# Fitting a nanobody to a helix and strand of acylphosphatase

This site on acylphosphatase poses a problem of mixed chemistry. Greasy valine and leucine side chains lie along a helix and a neighboring strand, with aspartate, glutamate and arginine close by. A binder has to cover the nonpolar surface while giving nearby charges either a partner or access to water.

The binder here was a nanobody. All structures and binding effects below were computed, so however plausible, they remain unmeasured.

Target sequence: MDRAVRIIIHGRVQGVGFRYHARLKGRELKLRGYVRNLPDGSVEVVVRGPQIRIDAFLVFCRRGSPVARVERVEVRELRPGEADGLQGFEIRH

Starting nanobody: QVQLQESGGGLVQPGGSLRLSCAASGSISSILFIGWYRQPPGKQREWVATIFRSGSIFYADSVKGRFAISRDNAKNTVYLQMNDLKPEDTAVYYCNAIRGGSESWGQGTQVTVSS

Co-folded model of the target and the binder:
């Protein structure tokens, strides 16, 4: 059964390849979703798929891309319908 | 807020074992994940292992097969069993948890592997 979460990643996480690596990881794990920069300097991810693959993605999020400095991660489980219509795993602007 | 306290560190010879504990101030059944990190002398903190509320468990390649993470919900504690310890495992070990979207860290426990 698929689960969906919204993840907010805080720290030195924009302009450091985070979204690129998140897309690679999301596609590697066969997850659906998107990653985008937020105006406050954080990164938002919405991801849907089997729980074990979402958990693996969260390990990536806490570690970050090679030059990123992840300071804090927020995770919210999404209600039914909040992640409908997702196809693939893409960077959004 | 969840408060975390690590214990079980110490001095051990190569090939030895230690078990670390991470005690939480409240029920761990609501905690999304609890992870172990370590900071070797003069190096940046690095990920070791994570256990999720779902039961999923992940290890860094460098410790896979030697370390085992587990949890005891009744005691609100997560354990890191460390076997076949090597000098490169020397570090301060920290536990980390997310509850209610907020992240918490413990104060750390020293592990020294030396002949």
């Amino acid at each position: 059964m698929d689960r969906a979460v919204r993840i907010i990643i805080h720290g030195r996480v924009q302009g450091v390849g985070f979204r690129y690596h998140a897309r690679l990881k999301g596609r590697e794990l066969k997850l659906r979703g998107y990653v985008r920069n937020l105006p406050d300097g954080s990164v938002e991810v919405v991801v849907r798929g089997p729980q074990i693959r979402i958990d693996a993605f969260l390990v990536f999020c806490r570690r970050g891309s090679p030059v990123a400095r992840v300071e804090r991660v927020e995770v919210r489980e999404l209600r039914p319908g909040e992640a409908d219509g997702l196809q693939g795993f893409e960077i959004r602007h | 807020q969840v408060q975390l306290q690590e214990s079980g560190g110490g001095l051990v010879q190569p090939g030895g074992s230690l078990r670390l504990s991470c005690a939480a101030s409240g029920s761990i059944s609501s905690i999304l994940f609890i992870g172990w990190y370590r900071q070797p002398p003069g190096k940046q903190r690095e990920w070791v292992a994570t256990i999720f509320r779902s039961g999923s468990i992940f290890y860094a390649d460098s410790v896979k097969g030697r370390f085992a993470i587990s949890r005891d919900n009744a005691k609100n504690t997560v354990y890191l069993q460390m076997n076949d310890l090597k000098p490169e495992d020397t570090a301060v070990y920290y536990c980390n948890a997310i509850r209610g979207g907020s992240e918490s860290w413990g104060q750390g426990t020293q592990v020294t592997v030396s002949s």

Numbering runs sequentially along each chain, without an antibody numbering scheme. In the starting model, the nanobody's CDR2 loop lay against the target helix, while CDR1 and CDR3 reached the strand. Its framework residues Trp47 and Trp105 also leaned on the helix. Each candidate made one change to the reference, the best design up to that point, beginning with this one.

## CDR2 along the helix

S56Y drew a predicted call of much worse. The nanobody's Ser56 had nestled against the target's Asp55 and hydrogen-bonded to it, whereas the tyrosine candidate could not be placed reliably. Tyrosine keeps a hydroxyl but holds it far from the backbone, probably too far for the same bond.

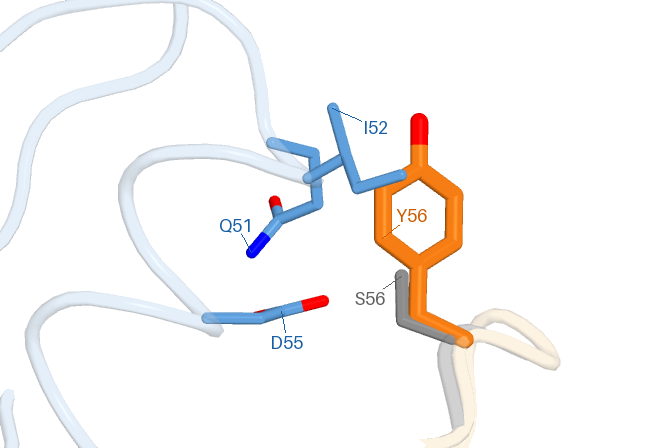
S56Y laid onto the reference pose near target Gln51, Ile52 and Asp55, with the old side chain gray, the new one orange and target residues blue. In every panel, a dashed line is a polar contact in that particular model; a bond that most other predictions lack is treated as absent in the text.

In the F58I variant, predicted recognition of the target was far poorer than in the reference. The nanobody's Phe58 had covered the target's Asp55, Ala56 and Val59, and isoleucine left the binding mode uncertain. Although hydrophobic, it lacks the broad, flat face that may suit this stretch of helix.

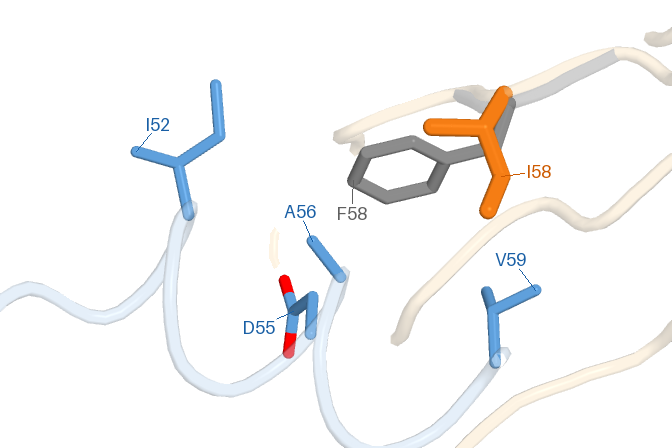
F58I overlaid on the reference pose, with target Ile52, Asp55, Ala56 and Val59.

## Arg62 and the helix surface beside it

The E103M variant showed sharply reduced binding in the prediction. Glu103, in the nanobody's CDR3, had formed a salt bridge with the target's Arg62. Methionine offers similar length without the charge, and no dependable complex emerged, suggesting that the arginine needed its acidic partner.

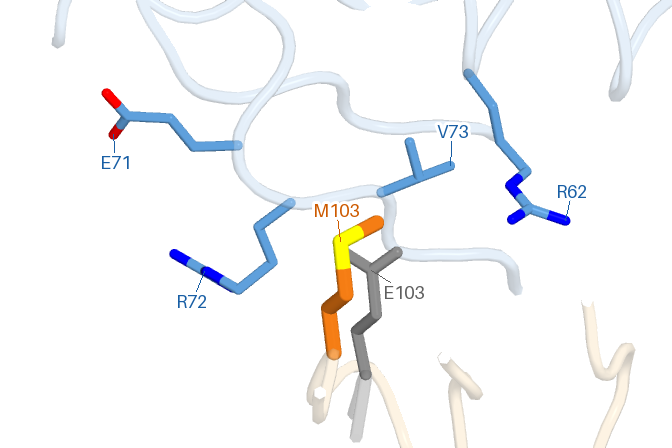
E103M with target Arg62, Glu71, Arg72 and Val73.

With F58V, the modelled complex weakened greatly. Valine is smaller still than isoleucine and probably could not span the target's Asp55, Ala56 and Val59 as the ring had. Its position on the target was unresolved.

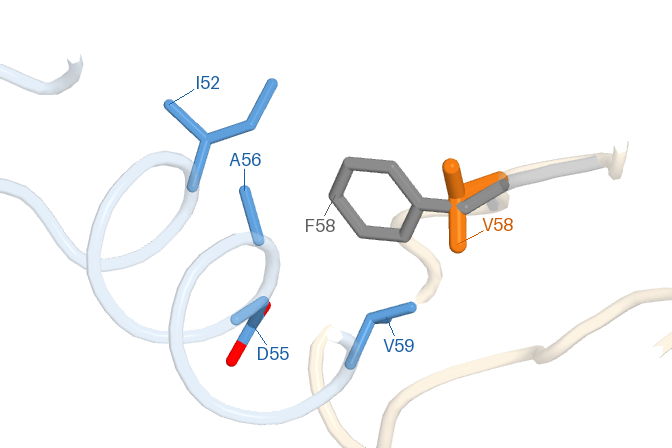
F58V on the reference pose, beside target Ile52, Asp55, Ala56 and Val59.

For F58R, the predicted binding verdict was strongly unfavorable. Arginine could in principle pair with the target's Asp55, but no convincing arrangement appeared. A flexible, charged side chain was presumably poor cover for Ala56 and Val59 on the target.

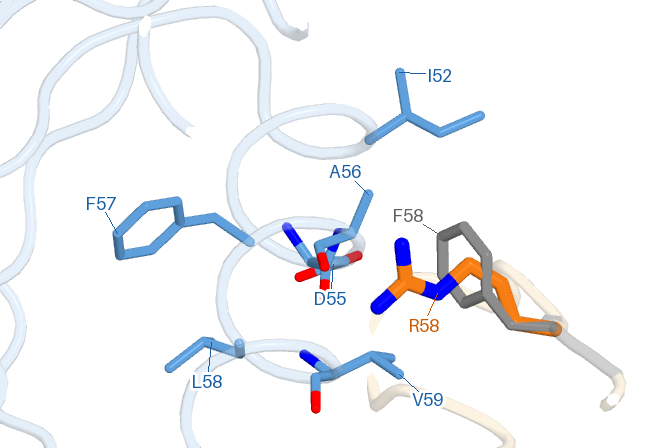
F58R superimposed on the reference pose, with target Ile52 and Asp55 through Val59.

N96V earned a computed call of much worse. Asn96, in the nanobody's CDR3, had only grazed the target's Arg62, yet valine left the complex poorly defined. So faint a contact does not explain the loss, though a polar amide may be a better neighbor for arginine.

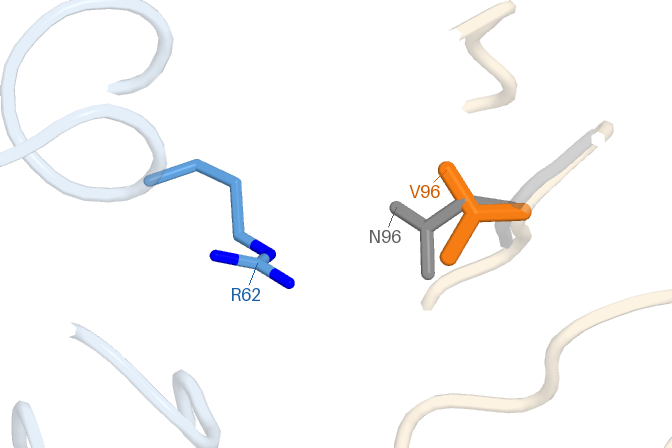
N96V laid onto the reference pose beside target Arg62.

## The rings and serines of CDR2

In the F58Y variant, modelled recognition fell far below that of the reference. Tyrosine retains the ring that had rested on the target's Asp55, Ala56 and Val59, but it gave no trustworthy docking. The added hydroxyl may have been hard to accommodate, and a ring alone was evidently not enough.

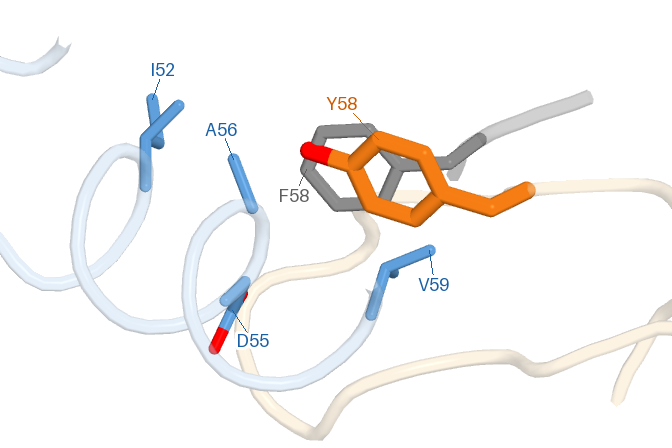
F58Y with target Ile52, Asp55, Ala56 and Val59.

The F52L variant showed reduced predicted binding. The nanobody's Phe52 had pressed against the target's Asp55, Leu58 and Val59, and with leucine the placement became uncertain. Leucine preserves the greasy character but probably covered less of that patch.

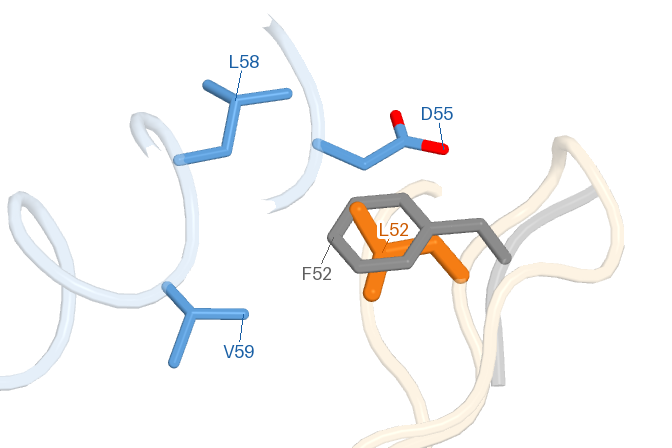
F52L with target Asp55, Leu58 and Val59.

Owing to F58L, the computed complex became much weaker. Leucine branches at the same carbon as phenylalanine, yet no reliable contacts replaced those the ring had made with the target helix. Together with isoleucine and valine, this argued that hydrophobicity without the right shape was insufficient.

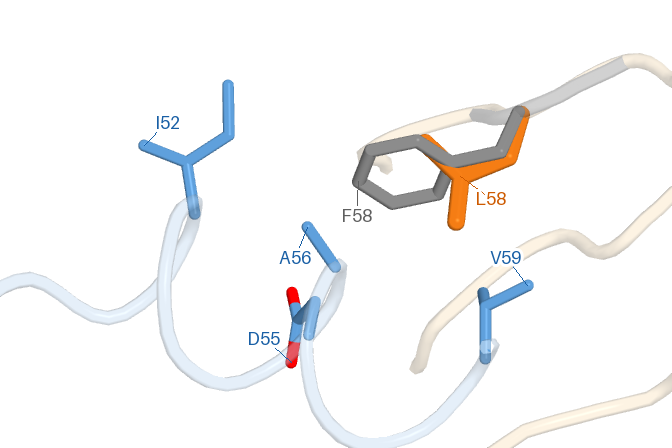
F58L overlaid on the reference pose, near target Ile52, Asp55, Ala56 and Val59.

The predicted verdict on F52R was heavily unfavorable. The change put a positive charge where the nanobody's ring had met the target's Leu58 and Val59, and no clear binding mode remained. Any attraction to the target's Asp55 apparently could not repay the lost nonpolar contact.

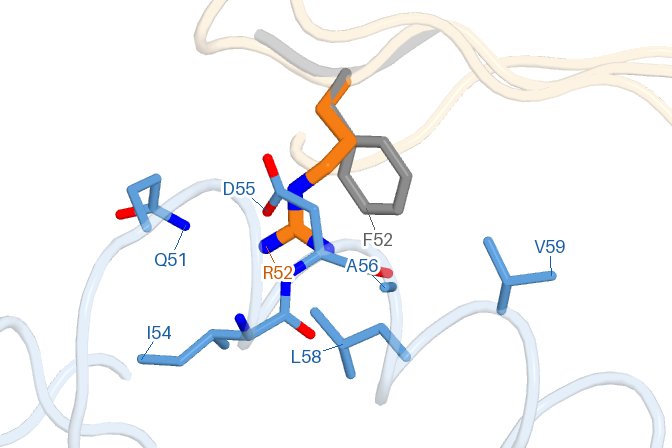
F52R on the reference pose, among target Gln51, Ile54, Asp55, Ala56, Leu58 and Val59.

For S54R, the predicted call was much worse. The nanobody's Ser54 had shared the target's Asp55 with Ser56, donating its own hydrogen bond. Arginine complements that charge on paper, but the candidate found no secure position, perhaps because the side chain was too long for so close a partner.

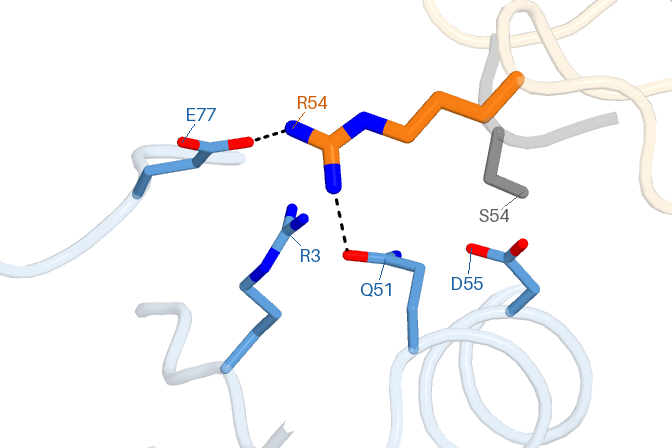
S54R with target Arg3, Gln51, Asp55 and Glu77.

In the S56F variant, recognition was predicted to be far poorer than in the reference. Phenylalanine cannot supply serine's hydrogen bond to the target's Asp55, and the docking was again doubtful. As with tyrosine, a ring seemed too bulky for this spot.

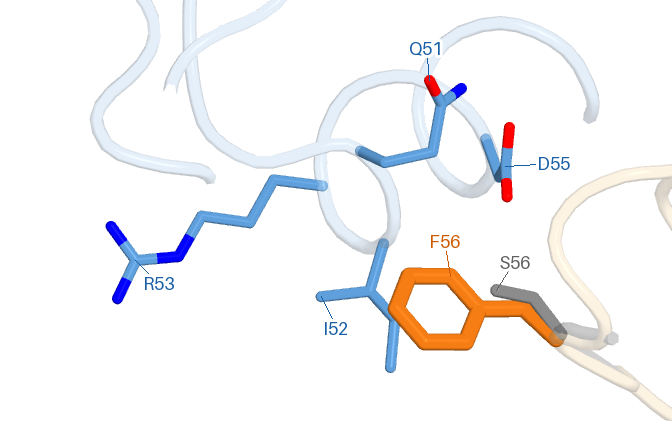
S56F superimposed on the reference pose, with target Gln51, Ile52, Arg53 and Asp55.

The F52H variant showed greatly reduced modelled binding. Histidine is flat, but smaller and more polar than phenylalanine, likely a poor match for the target's Leu58 and Val59. It yielded no well-defined interface.

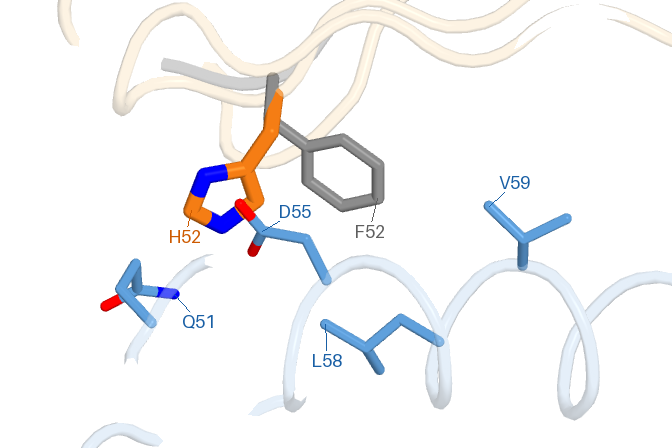
F52H with target Gln51, Asp55, Leu58 and Val59.

With S54N, the predicted complex weakened severely. Asparagine can donate hydrogen bonds, but serine's link to the target's Asp55 gave way to an unsettled model. Taken with the arginine result, this suggested that the donor's size and reach mattered.

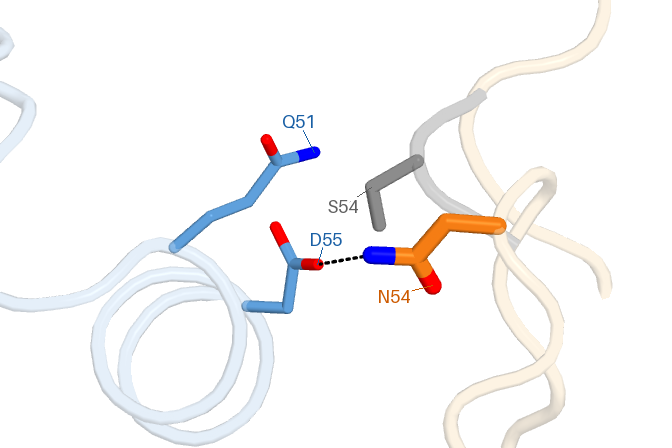
S54N with target Gln51 and Asp55.

## CDR3 between helix and strand

For E103D, the predicted binding verdict was favorable, and this candidate became the reference. Aspartate kept the salt bridge to the target's Arg62 and added contact with Arg72 on the strand. Elsewhere in the nanobody, Phe33 came to rest against Arg62 and Asn96 hydrogen-bonded to it. Keeping the charge on a shorter side chain may have let these neighbors close around the arginine.

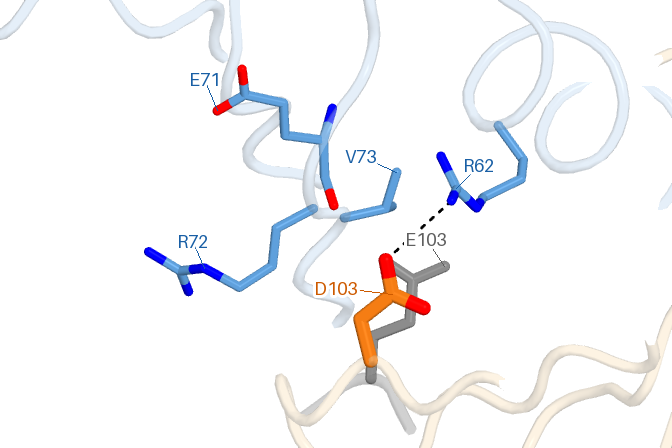
E103D with target Arg62, Glu71, Arg72 and Val73.

I98V received a computed call of much better and joined E103D in the reference. The nanobody's Ile98 had leaned on the target's Val73, whereas valine only brushed Arg62, Val73 and Val75.

The gains came elsewhere. The nanobody's Phe33 reached the target's Leu58, its Thr50 met Val59, and its Gly100 formed a backbone-to-backbone hydrogen bond with Val75. Removing one methyl group plausibly allowed the whole surface to seat more closely.

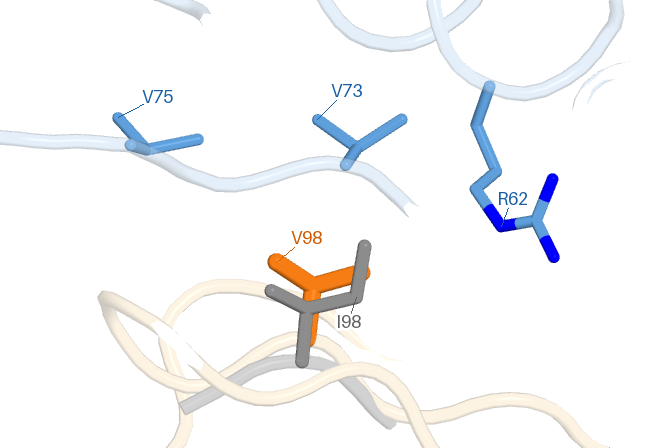
I98V with target Arg62, Val73 and Val75.

In the R99G variant, predicted recognition improved over the reference, so this change was carried forward too. Neither arginine nor glycine at this CDR3 position touched the target consistently. The nanobody's Val98 now settled against the target's Val73, while the backbone bond between its Gly100 and the target's Val75 was lost.

That trade does not clearly explain the gain. Glycine may have freed the loop, or removing a positive charge may have helped near an arginine-rich surface.

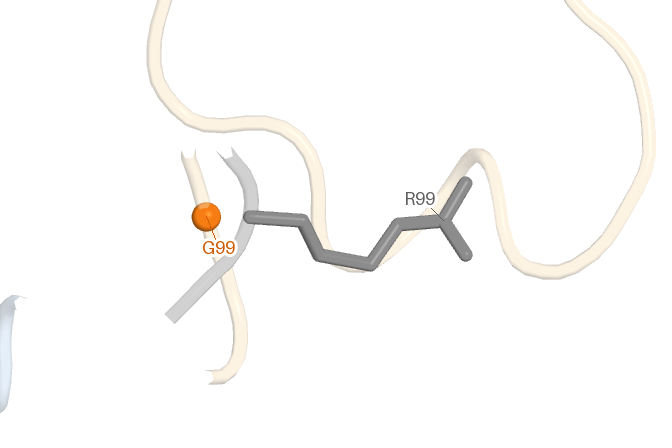
R99G, with no target residue close enough to be drawn.

## The CDR2 rings over Val59

The F52L variant, now built on the reference with the altered CDR3, showed greatly reduced predicted binding. The ring's contacts with the target's Asp55, Leu58 and Val59 again gave way to an uncertain placement. The gains in CDR3 had apparently not made it dispensable.

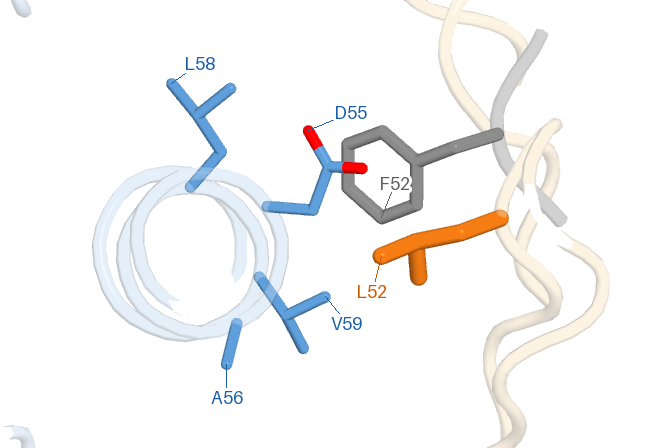
F52L with target Asp55, Ala56, Leu58 and Val59.

Owing to F58W, the modelled complex weakened, and the reference stood. Tryptophan kept contact with the target's Ala56 and Val59 and reached its Ile52, but let go of Asp55. The nanobody's Ser56 also stopped nestling against that aspartate. The larger ring seems to have gained new surface at the cost of the close fit around Asp55.

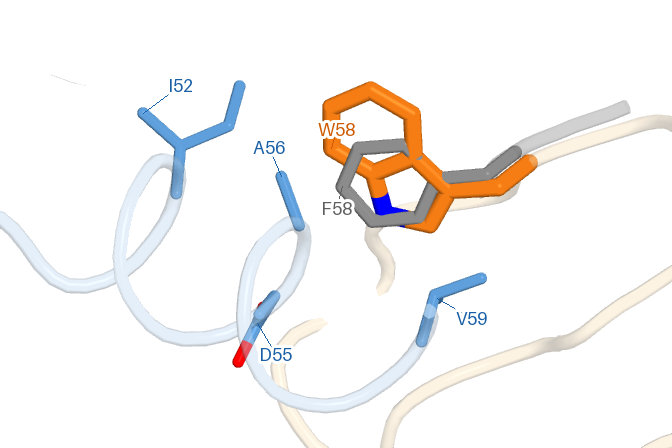
F58W with target Ile52, Asp55, Ala56 and Val59.

## What this target wants

The best design combined E103D, I98V and R99G. It was predicted to bind far better than the starting nanobody, with a confidently modelled interface.

Final nanobody: QVQLQESGGGLVQPGGSLRLSCAASGSISSILFIGWYRQPPGKQREWVATIFRSGSIFYADSVKGRFAISRDNAKNTVYLQMNDLKPEDTAVYYCNAVGGGSDSWGQGTQVTVSS

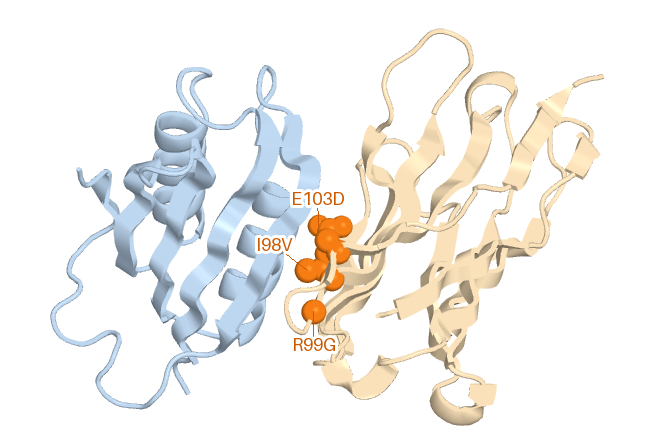
The whole final complex, with the target pale blue, the binder pale orange and side chains that differ from the start as orange spheres.

Along the helix, the predictions favor phenylalanine at nanobody positions 52 and 58, covering the target's Val59 and its neighbors. They favor serine at 54 and 56, small enough to hydrogen-bond to the target's Asp55 at close range. The nanobody's Leu32, Phe33, Trp47, Thr50 and Trp105 supplied further contact, though none was varied.

Around the target's Arg62, the models favor a short acid at nanobody position 103 and the polar Asn96. In the final complex, Asp103 also hydrogen-bonded to the backbone of the target's Val73. Toward the strand, the preference is for a compact hydrophobe at 98 and glycine over arginine at 99.

The predictions argue against enlarging the serines, putting nonpolar residues at 96 or 103, or adding arginine to CDR2 near the target's Asp55. They also disfavor replacing either CDR2 phenylalanine, even with a close chemical relative.